# Side-chain swaps in an antibody Fv against polyhydroxyalkanoic acid synthase

Target, polyhydroxyalkanoic acid synthase from Burkholderiales: MSDVKFSQAHTLGLEKARELAKQWAEDSAKKMGLECKHTEGADQDTITFERMGVNGLMTVTGTSFDLDVKLGMMMKAFKPMIESEIAKNLGRIIDKASGKA

Starting Fv, numbered sequentially along each chain: VH: DVQLQESGPSLVKPSQTLSLTCSVTGDSITSSAWSWIRKFPGNRLEYMGFVLFDGLTFYNPSLKSRISITRDTSKNQYYLDLNSVTTEDTATYYCANFLKYYWGQGTLVTVSA VL: DIVLTQSPATLSVTPGNSVSLSCRASQSVSKLLHWYQQKSHESPRLLIKYASTLESGIPSRFSGSGSGTDFTLSINSVETEDFGMYFCQQISIFLSTFGGGTKLEIK

Predicted structure:
Amino acid sequence: MSDVKFSQAHTLGLEKARELAKQWAEDSAKKMGLECKHTEGADQDTITFERMGVNGLMTVTGTSFDLDVKLGMMMKAFKPMIESEIAKNLGRIIDKASGKA
Amino acid sequence: DVQLQESGPSLVKPSQTLSLTCSVTGDSITSSAWSWIRKFPGNRLEYMGFVLFDGLTFYNPSLKSRISITRDTSKNQYYLDLNSVTTEDTATYYCANFLKYYWGQGTLVTVSA
Amino acid sequence: DIVLTQSPATLSVTPGNSVSLSCRASQSVSKLLHWYQQKSHESPRLLIKYASTLESGIPSRFSGSGSGTDFTLSINSVETEDFGMYFCQQISIFLSTFGGGTKLEIK
């Protein structure tokens, strides 16, 4: 089972949400040293990301971002901060795309 | 029984690099996360950055171009380098454990010509 | 950045009386907020972690409450050794920040 689950609804549609997810993944990869792979589909995209101690999957649809993260034992100690950071960073990106400052 | 102790120069000239060492006993720096924090005259605290158990670093964006945090796991020590200092970098510097909240005693570094 | 605003800046109290110190965050930090005491010439000492959990070895006259953006540190029956600076710290994002502090002094 995942250690971190996060879901954020949106009304952007898949193409816009895909672009935001790419941005989020690029920023997260730089910040956390993650390797990311983005797979585009007709109705949804997936982004996998990993490093030692972190394995995650983001599913992007026309109406939602869904994130599941599995943490190795030493990374679990940072779970509350990781959860909070994910929520704020994704929320900020969605707010920016909607025109809010 | 965890103890952190800062060491390094107490006086640094402007434009030089401030270099400090934190010596850790009673815990391994290959666990948890290890921080540098400074307190300015006037009691303002600034979080400078940390190094994780696996060597990944995070730096305060305001210091990003000037700061480096490194470690030597064989000595159980981690280090602060702050480049191109000015008198605004005069502060008491603390090393600290991020998750267990142990702080060193602090070392005052004065930046003065 | 998440800005933490502490009030009041200075609080004068007669020993034996109770006080409350405020920390307000510019955005929600959930319960990811800590309280420290720092006396002159000493390093910060953790009092309360995660908004309300008393650190081992800290007297029970200290307590913390709050969630989201508004947090309070309470000291029942202030003792003379309690005078000094008090800081809040948020750890909800990688860039941790501290409040500006409240000086607790004898009235």

All structures and effects on binding are computed, not measured.

## Trial 1: VH F53→L, VH L56→A and VL F94→Y

VH F53 rests on target M74, M75 and F78, VH L56 grazes target M32 and R51, and VL F94 lies against target K31, M32 and M81. Were the binder to take on these swaps, the predicted result would be weaker binding, so the starting design stays. The variant has no reliable pose, and the effect of shrinking two hydrophobic side chains cannot be separated from that of adding a hydroxyl.

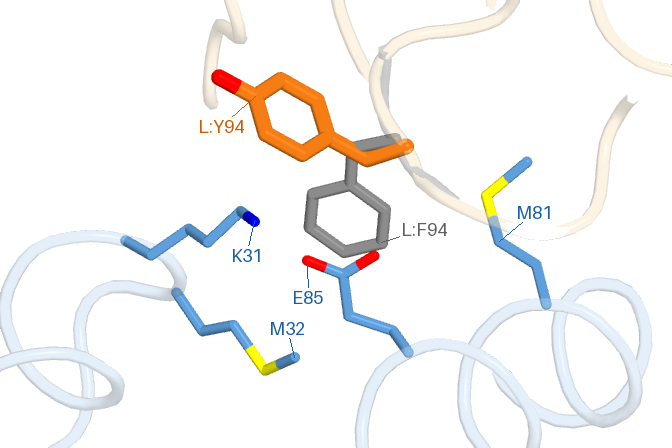
VL F94→Y overlaid on the earlier pose, with the old side chain gray, the new one orange and target K31, M32, M81 and E85 blue. Throughout, dashed lines are the polar contacts of just the one model drawn; the text follows the consensus of the predictions, so the two can differ.

## Trial 2: VH D54→E, VL I91→L and VL I93→M

In CDR-H2, VH D54 forms a salt bridge with target R51. In CDR-L3, VL I91 skims target M81 and VL I93 meets target E85. The modelling points to a probable loss in affinity, and the swaps are dropped. Each preserves charge or hydrophobicity, suggesting that shape matters, but the pose is too uncertain to show where.

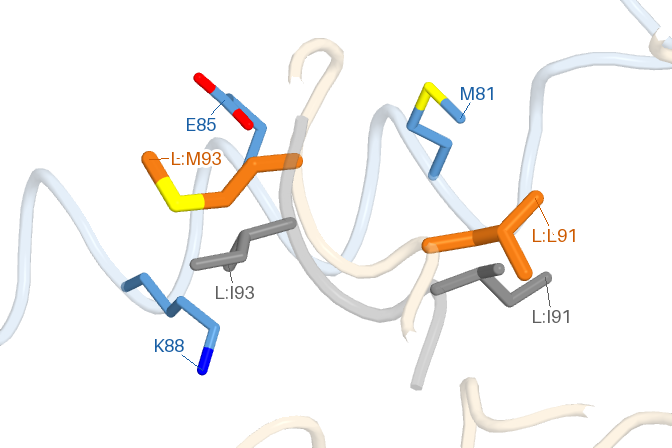
VL I93→M and VL I91→L beside target M81, E85 and K88.

## Trial 3: VL I93→Y and VL F94→H

VL I93 contacts target E85, while VL F94 covers target K31, M32 and M81. Once both swaps are introduced, the predicted interaction weakens, and neither is kept. New contacts cannot be assigned with confidence. Polar histidine may suit the methionines poorly, although the bulkier tyrosine could equally be responsible.

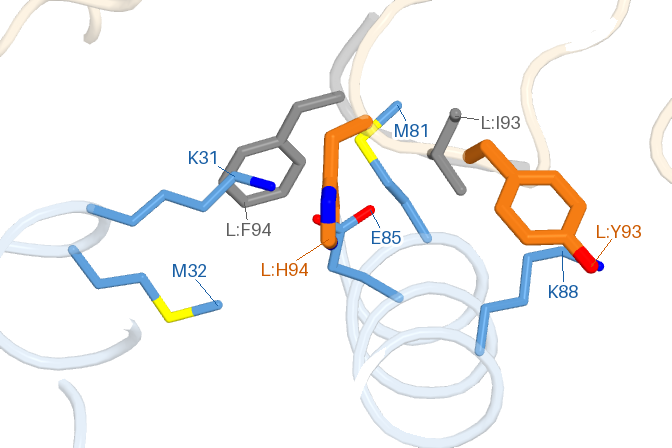
VL F94→H and VL I93→Y overlaid on the earlier pose, near target K31, M32, M81 and E85.

## Trial 4: VH S32→N, VH F98→Y and VL F94→I

VH S32 in CDR-H1 brushes target F78, VH F98 in CDR-H3 rests on target M81, and VL F94 meets target K31, M32 and M81. Were the binder to adopt all three swaps, predicted binding would be about the same, so the starting design remains.

VH N32 makes no lasting contact, VH Y98 lies against target F78, and VH F58 picks up target M32. VL I94 contacts target M32, M81 and E85, with a backbone hydrogen bond to the last. Gains and losses may be cancelling.

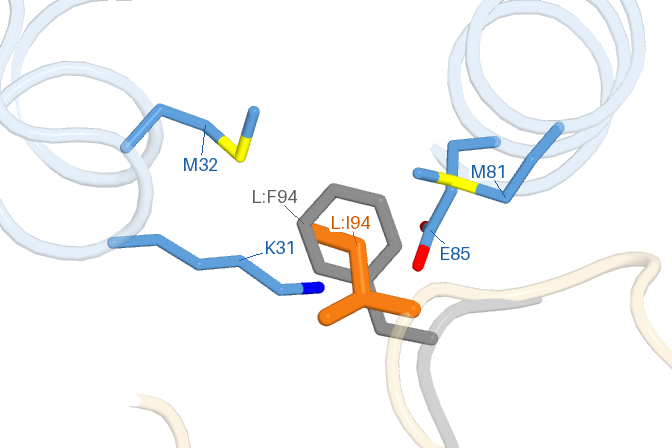
VL F94→I among target K31, M32, M81 and E85.

## Trial 5: VL L32→F

VL L32 in CDR-L1 sits against P80 in a target helix. The computed reading is a probable drop in affinity, and leucine stays. No dependable pose emerges, but a rigid ring may be too bulky this close to the helix.

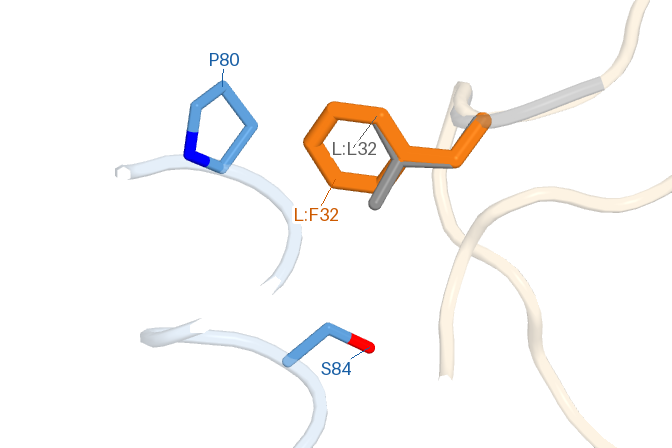
VL L32→F overlaid on the earlier pose, beside target P80 and S84.

## Trial 6: VH F98→Y

VH F98, which contacts target M81, now changes alone. Once tyrosine is introduced, the modelled interaction strengthens, making this the best design so far. VH Y98 reaches both target F78 and M81, and spanning these residues a helical turn apart plausibly explains the gain. The accompanying swaps in trial 4 may have masked it.

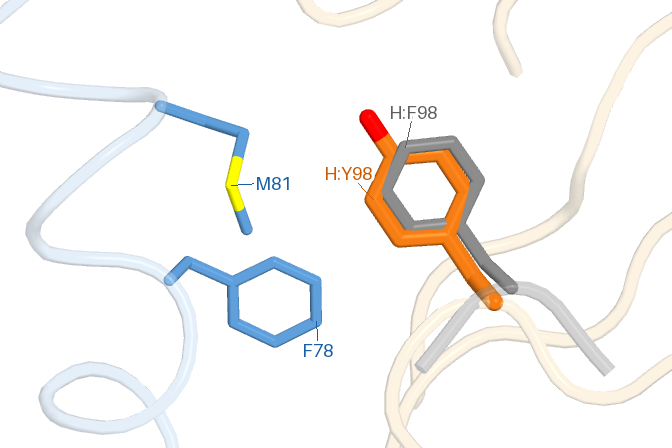
VH F98→Y with target F78 and M81.

## Trial 7: VH D54→E

VH D54 pairs with R51 on a target strand. Were the binder to take on glutamate here, a large loss of binding would be expected, so aspartate is retained. The variant cannot be placed reliably. Because the charge is unchanged, the extra methylene probably upsets the geometry of the salt bridge.

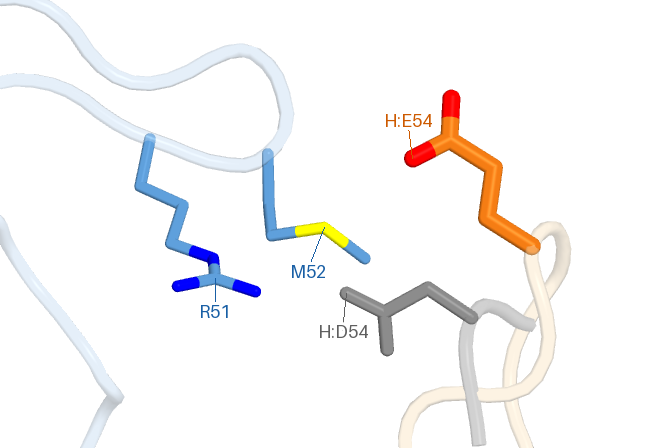
VH D54→E next to target R51 and M52.

## Trial 8: VL I91→V and VL I93→L

VL I91 has only slight contact with target M81, and VL I93 leans on target E85. The prediction is a probable gain in affinity, and both swaps enter the best design so far.

VL V91 now sits against target M81, VL L93 meets target M32, F78 and I82, and VL Y50 in CDR-L2 gains target P80. The binder appears to resettle, giving leucine hydrophobic partners in place of a charged one, though neither swap can be credited alone.

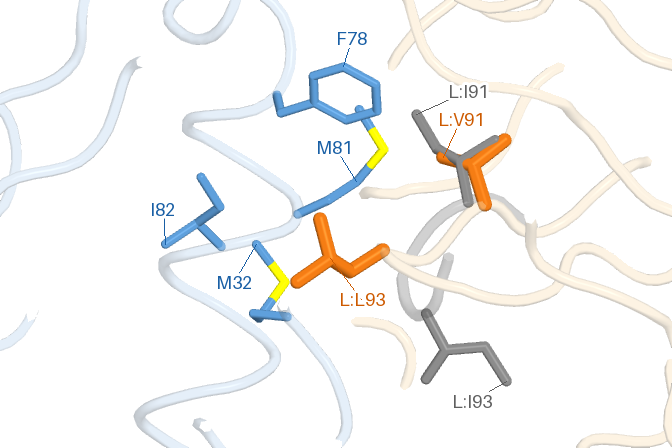
VL I93→L and VL I91→V with target M32, F78, M81 and I82, the old binder overlaid on the new pose.

## Trial 9: VH F50→Y

VH F50 in CDR-H2 has no consistent contact with the target. Once the swap is made, predicted binding strengthens, and the variant becomes the best design so far. VH Y50 engages target F78, VH A33 regains that same residue, and VH F58 picks up target M32. The slightly longer side chain may help close the binder around the target's ring.

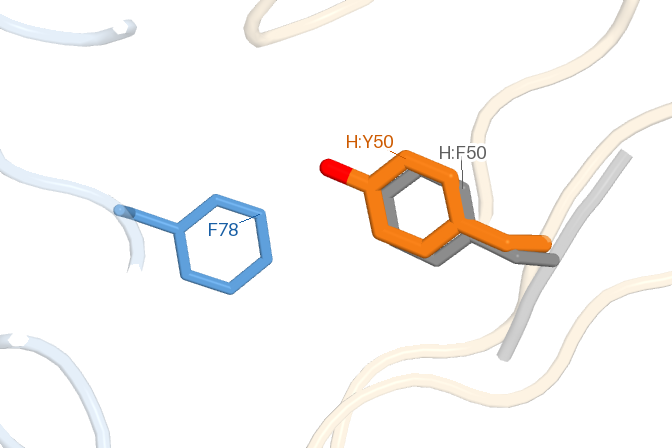
VH F50→Y beside target F78.

## Trial 10: VH S31→E

VH S31 in CDR-H1 just reaches target M74. Were the binder to carry this swap, computed binding would hardly change, and it is not adopted. VH E31 makes fuller contact with target M74, but a charged group probably gains little beside methionine.

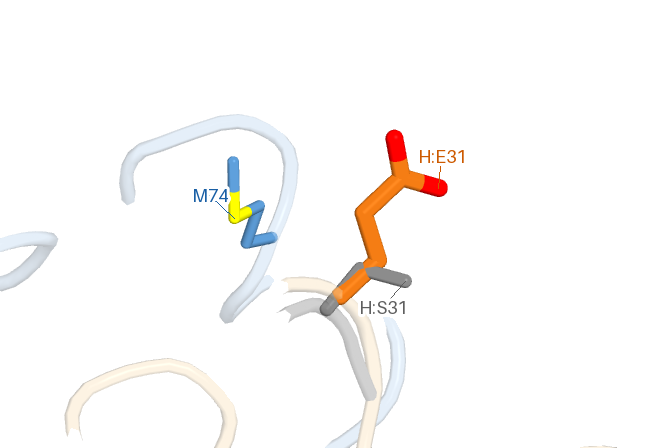
VH S31→E beside target M74.

## Trial 11: VH F53→V

In the best design so far, VH F53 lies among target M52, M74 and M75. The modelling indicates a probable steep loss in affinity, so phenylalanine stays. VH V53 keeps only target M74 and VH Y98 loses target M81, although VH D54 gains target M52. Valine seems too short to span the methionine cluster, whose flexible, polarizable side chains suit an aromatic ring.

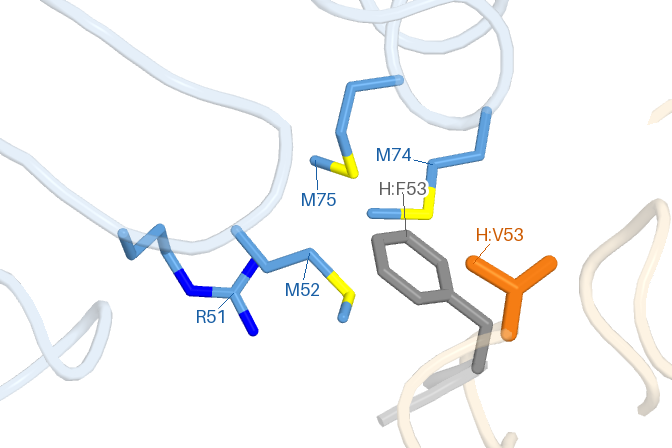
VH F53→V with target R51, M52, M74 and M75.

## Trial 12: VH L52→V and VH L56→A

These CDR-H2 leucines rest on target F78 and M32, respectively. Once both are shortened, the predicted interaction weakens sharply, and the pair is discarded. VH V52 still meets target F78, but VH A56 only grazes target R51, and VH F58 loses target M32. Uncovering that methionine is a likely cause, though the valine may contribute.

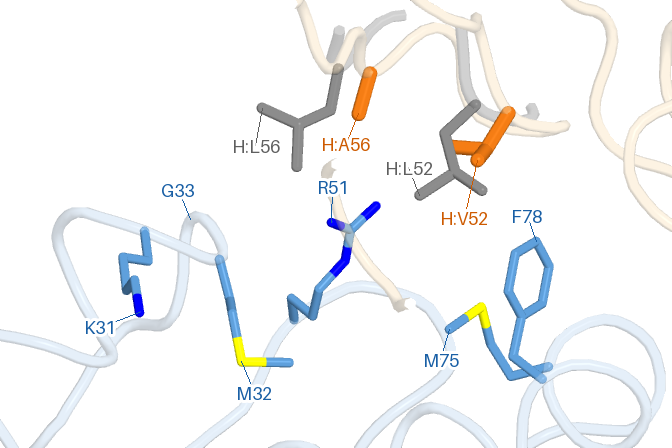
VH L52→V and VH L56→A near target M32, R51, M75 and F78.

## Trial 13: VH Y98→R and VL L32→I

VH Y98 spans target F78 and M81, and VL L32 contacts target P80 and M81. Were the binder to take on both swaps, no real change in binding would be expected, so neither is carried forward. VL I32 preserves the leucine's contacts, whereas VH R98 only brushes the tyrosine's partners. The contacts do not explain why this costs so little.

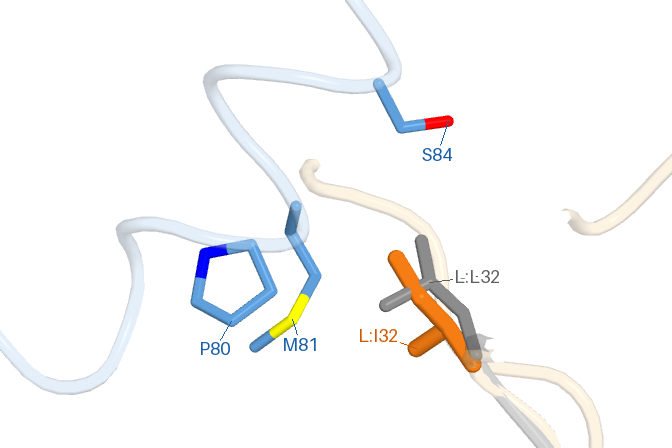
VL L32→I with target P80, M81 and S84.

## Trial 14: VH L56→F, VH F58→Q and VL L95→H

VH L56 and VH F58 both touch target M32, while VL L95 in CDR-L3 has no stable target contact. The computed reading is a probable rise in affinity, and all three swaps join the best design so far.

VH F56 covers target K31, M32 and G33, where a helix gives way to a loop, and VH Q58 hydrogen-bonds to the backbone of target K31. VL H95 still has no steady partner on the target. Broader packing beside a polar anchor may account for the gain, but no swap is isolated.

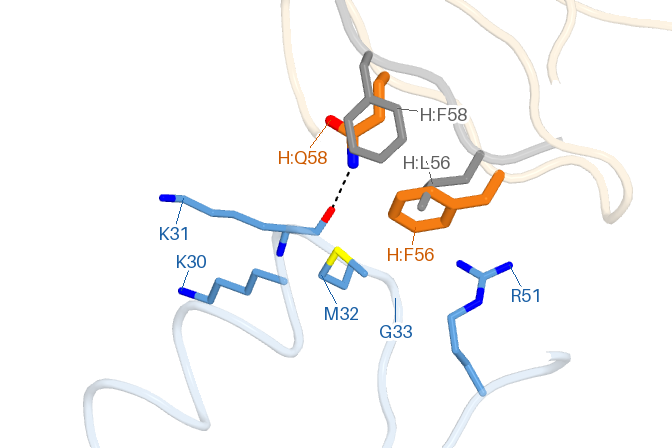
VH L56→F and VH F58→Q near target K31, M32 and G33.

## Trial 15: VL S92→Y

VL S92 in CDR-L3 lightly touches target M81. Once tyrosine is introduced, the modelled interaction weakens greatly, and serine is kept. The pose is uncertain, but the loop may lie too close to the target helix to admit a large ring.

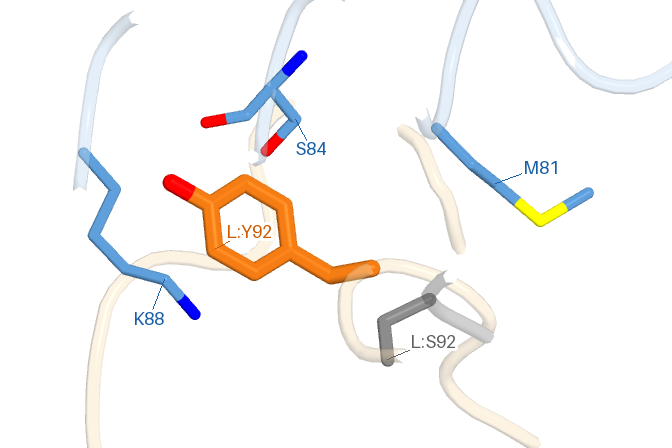
VL S92→Y overlaid on the earlier pose, near target M81, S84 and K88.

## Trial 16: VH D54→Y

VH D54 still holds its salt bridge to target R51. Were the binder to adopt tyrosine here, predicted binding would fall steeply, so the swap is dropped. VH Y54 lies against target R51 and hydrogen-bonds to the backbone of target M32, which apparently cannot replace the charge pair. Together with trial 7, this suggests that both charge and length matter.

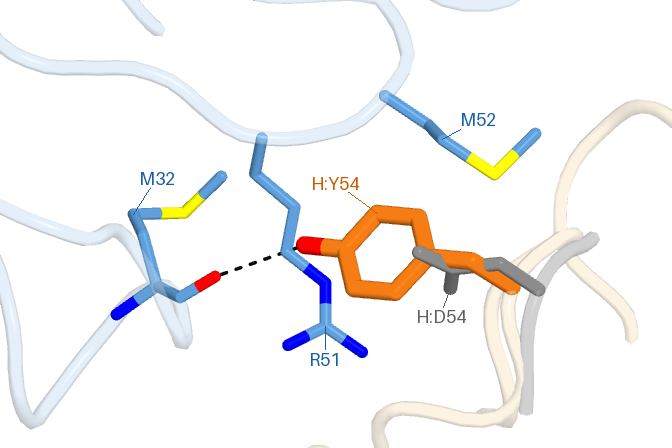
VH D54→Y with target M32, R51 and M52.

## Trial 17: VH F53→L and VL L32→Y

VH F53 contacts target M52, M74 and M75, and VL L32 contacts target P80 and M81. The prediction is a probable large loss in affinity, leaving the best design so far unchanged. No trustworthy pose is available. Either swap could be responsible, since a smaller residue at VH 53 and a ring at VL 32 are each unfavorable alone in earlier trials.

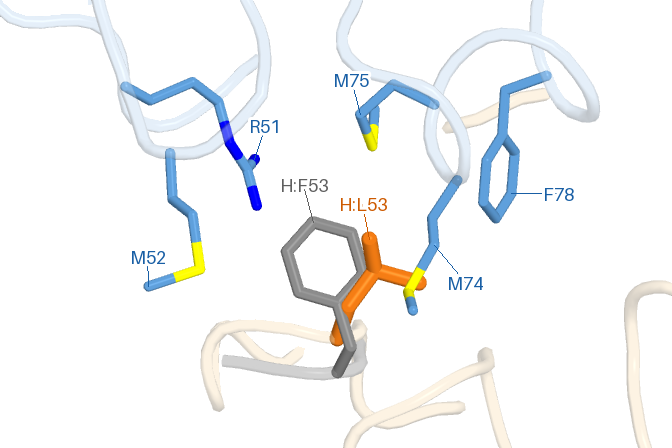
VH F53→L near target M52, M74, M75 and F78.

## Trial 18: VH F56→W

VH F56 lies across target K31, M32 and G33. Once tryptophan is introduced, the predicted interaction persists essentially unaltered, and phenylalanine stays. VH W56 keeps target M32 and G33 but not K31, so the larger ring seems to find no additional useful surface.

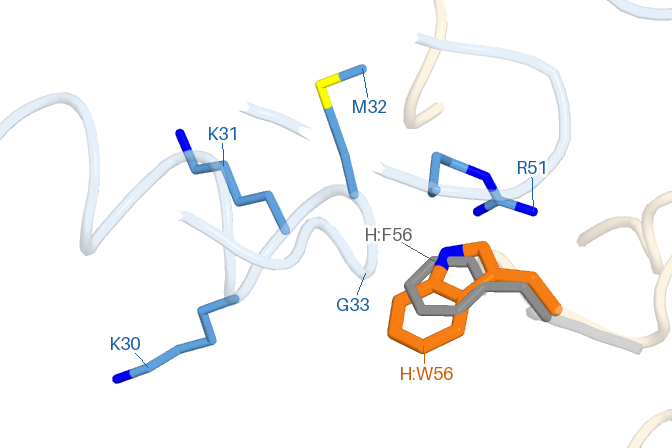
VH F56→W near target K31, M32 and G33.

## Final design

The overall best design comes from trial 14 and is predicted to bind far better than the start, with a confidently modelled interface. It carries F50→Y, L56→F, F58→Q and F98→Y in VH, and I91→V, I93→L and L95→H in VL.

Final sequence: VH: DVQLQESGPSLVKPSQTLSLTCSVTGDSITSSAWSWIRKFPGNRLEYMGYVLFDGFTQYNPSLKSRISITRDTSKNQYYLDLNSVTTEDTATYYCANYLKYYWGQGTLVTVSA VL: DIVLTQSPATLSVTPGNSVSLSCRASQSVSKLLHWYQQKSHESPRLLIKYASTLESGIPSRFSGSGSGTDFTLSINSVETEDFGMYFCQQVSLFHSTFGGGTKLEIK

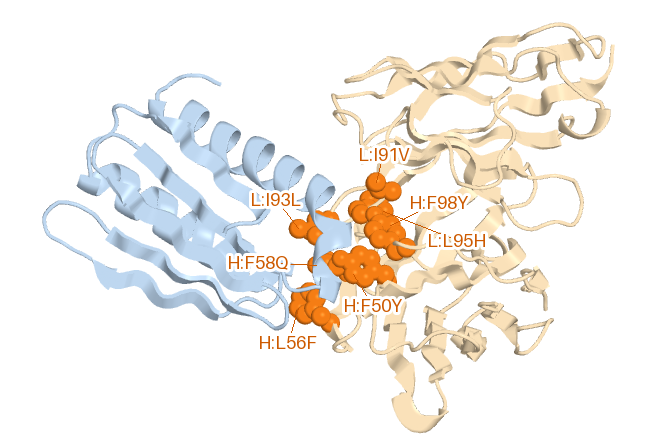
The whole final complex, with the target pale blue, the binder pale orange and side chains that differ from the start as orange spheres.

## What the target wants from a binder

The predictions favor hydrophobic enclosure of the target's helical face around F78 and M81. VH A33, Y50, L52, Y98 and L99 join VL L93 around target F78, while VH Y98, VL L32 and VL V91 cover target M81. Tyrosine is preferred to phenylalanine at VH 50 and 98, although arginine at VH 98 is tolerated alongside VL L32→I.

Around this core, they favor an aromatic ring at VH 53 for target M52, M74 and M75, and a short acidic side chain at VH 54 for target R51. Target K31 to G33 suits an aromatic residue at VH 56, modelled together with a hydrogen-bonding glutamine at VH 58. Aliphatic residues suit VL 32, 91 and 93, with a small residue at VL 92 and, less certainly, a nonpolar one at VL 94.

The predictions argue against shrinking VH F53, lengthening or neutralizing VH D54, trimming VH L52 and VH 56 together, and placing aromatic rings at VL 32 or VL 92.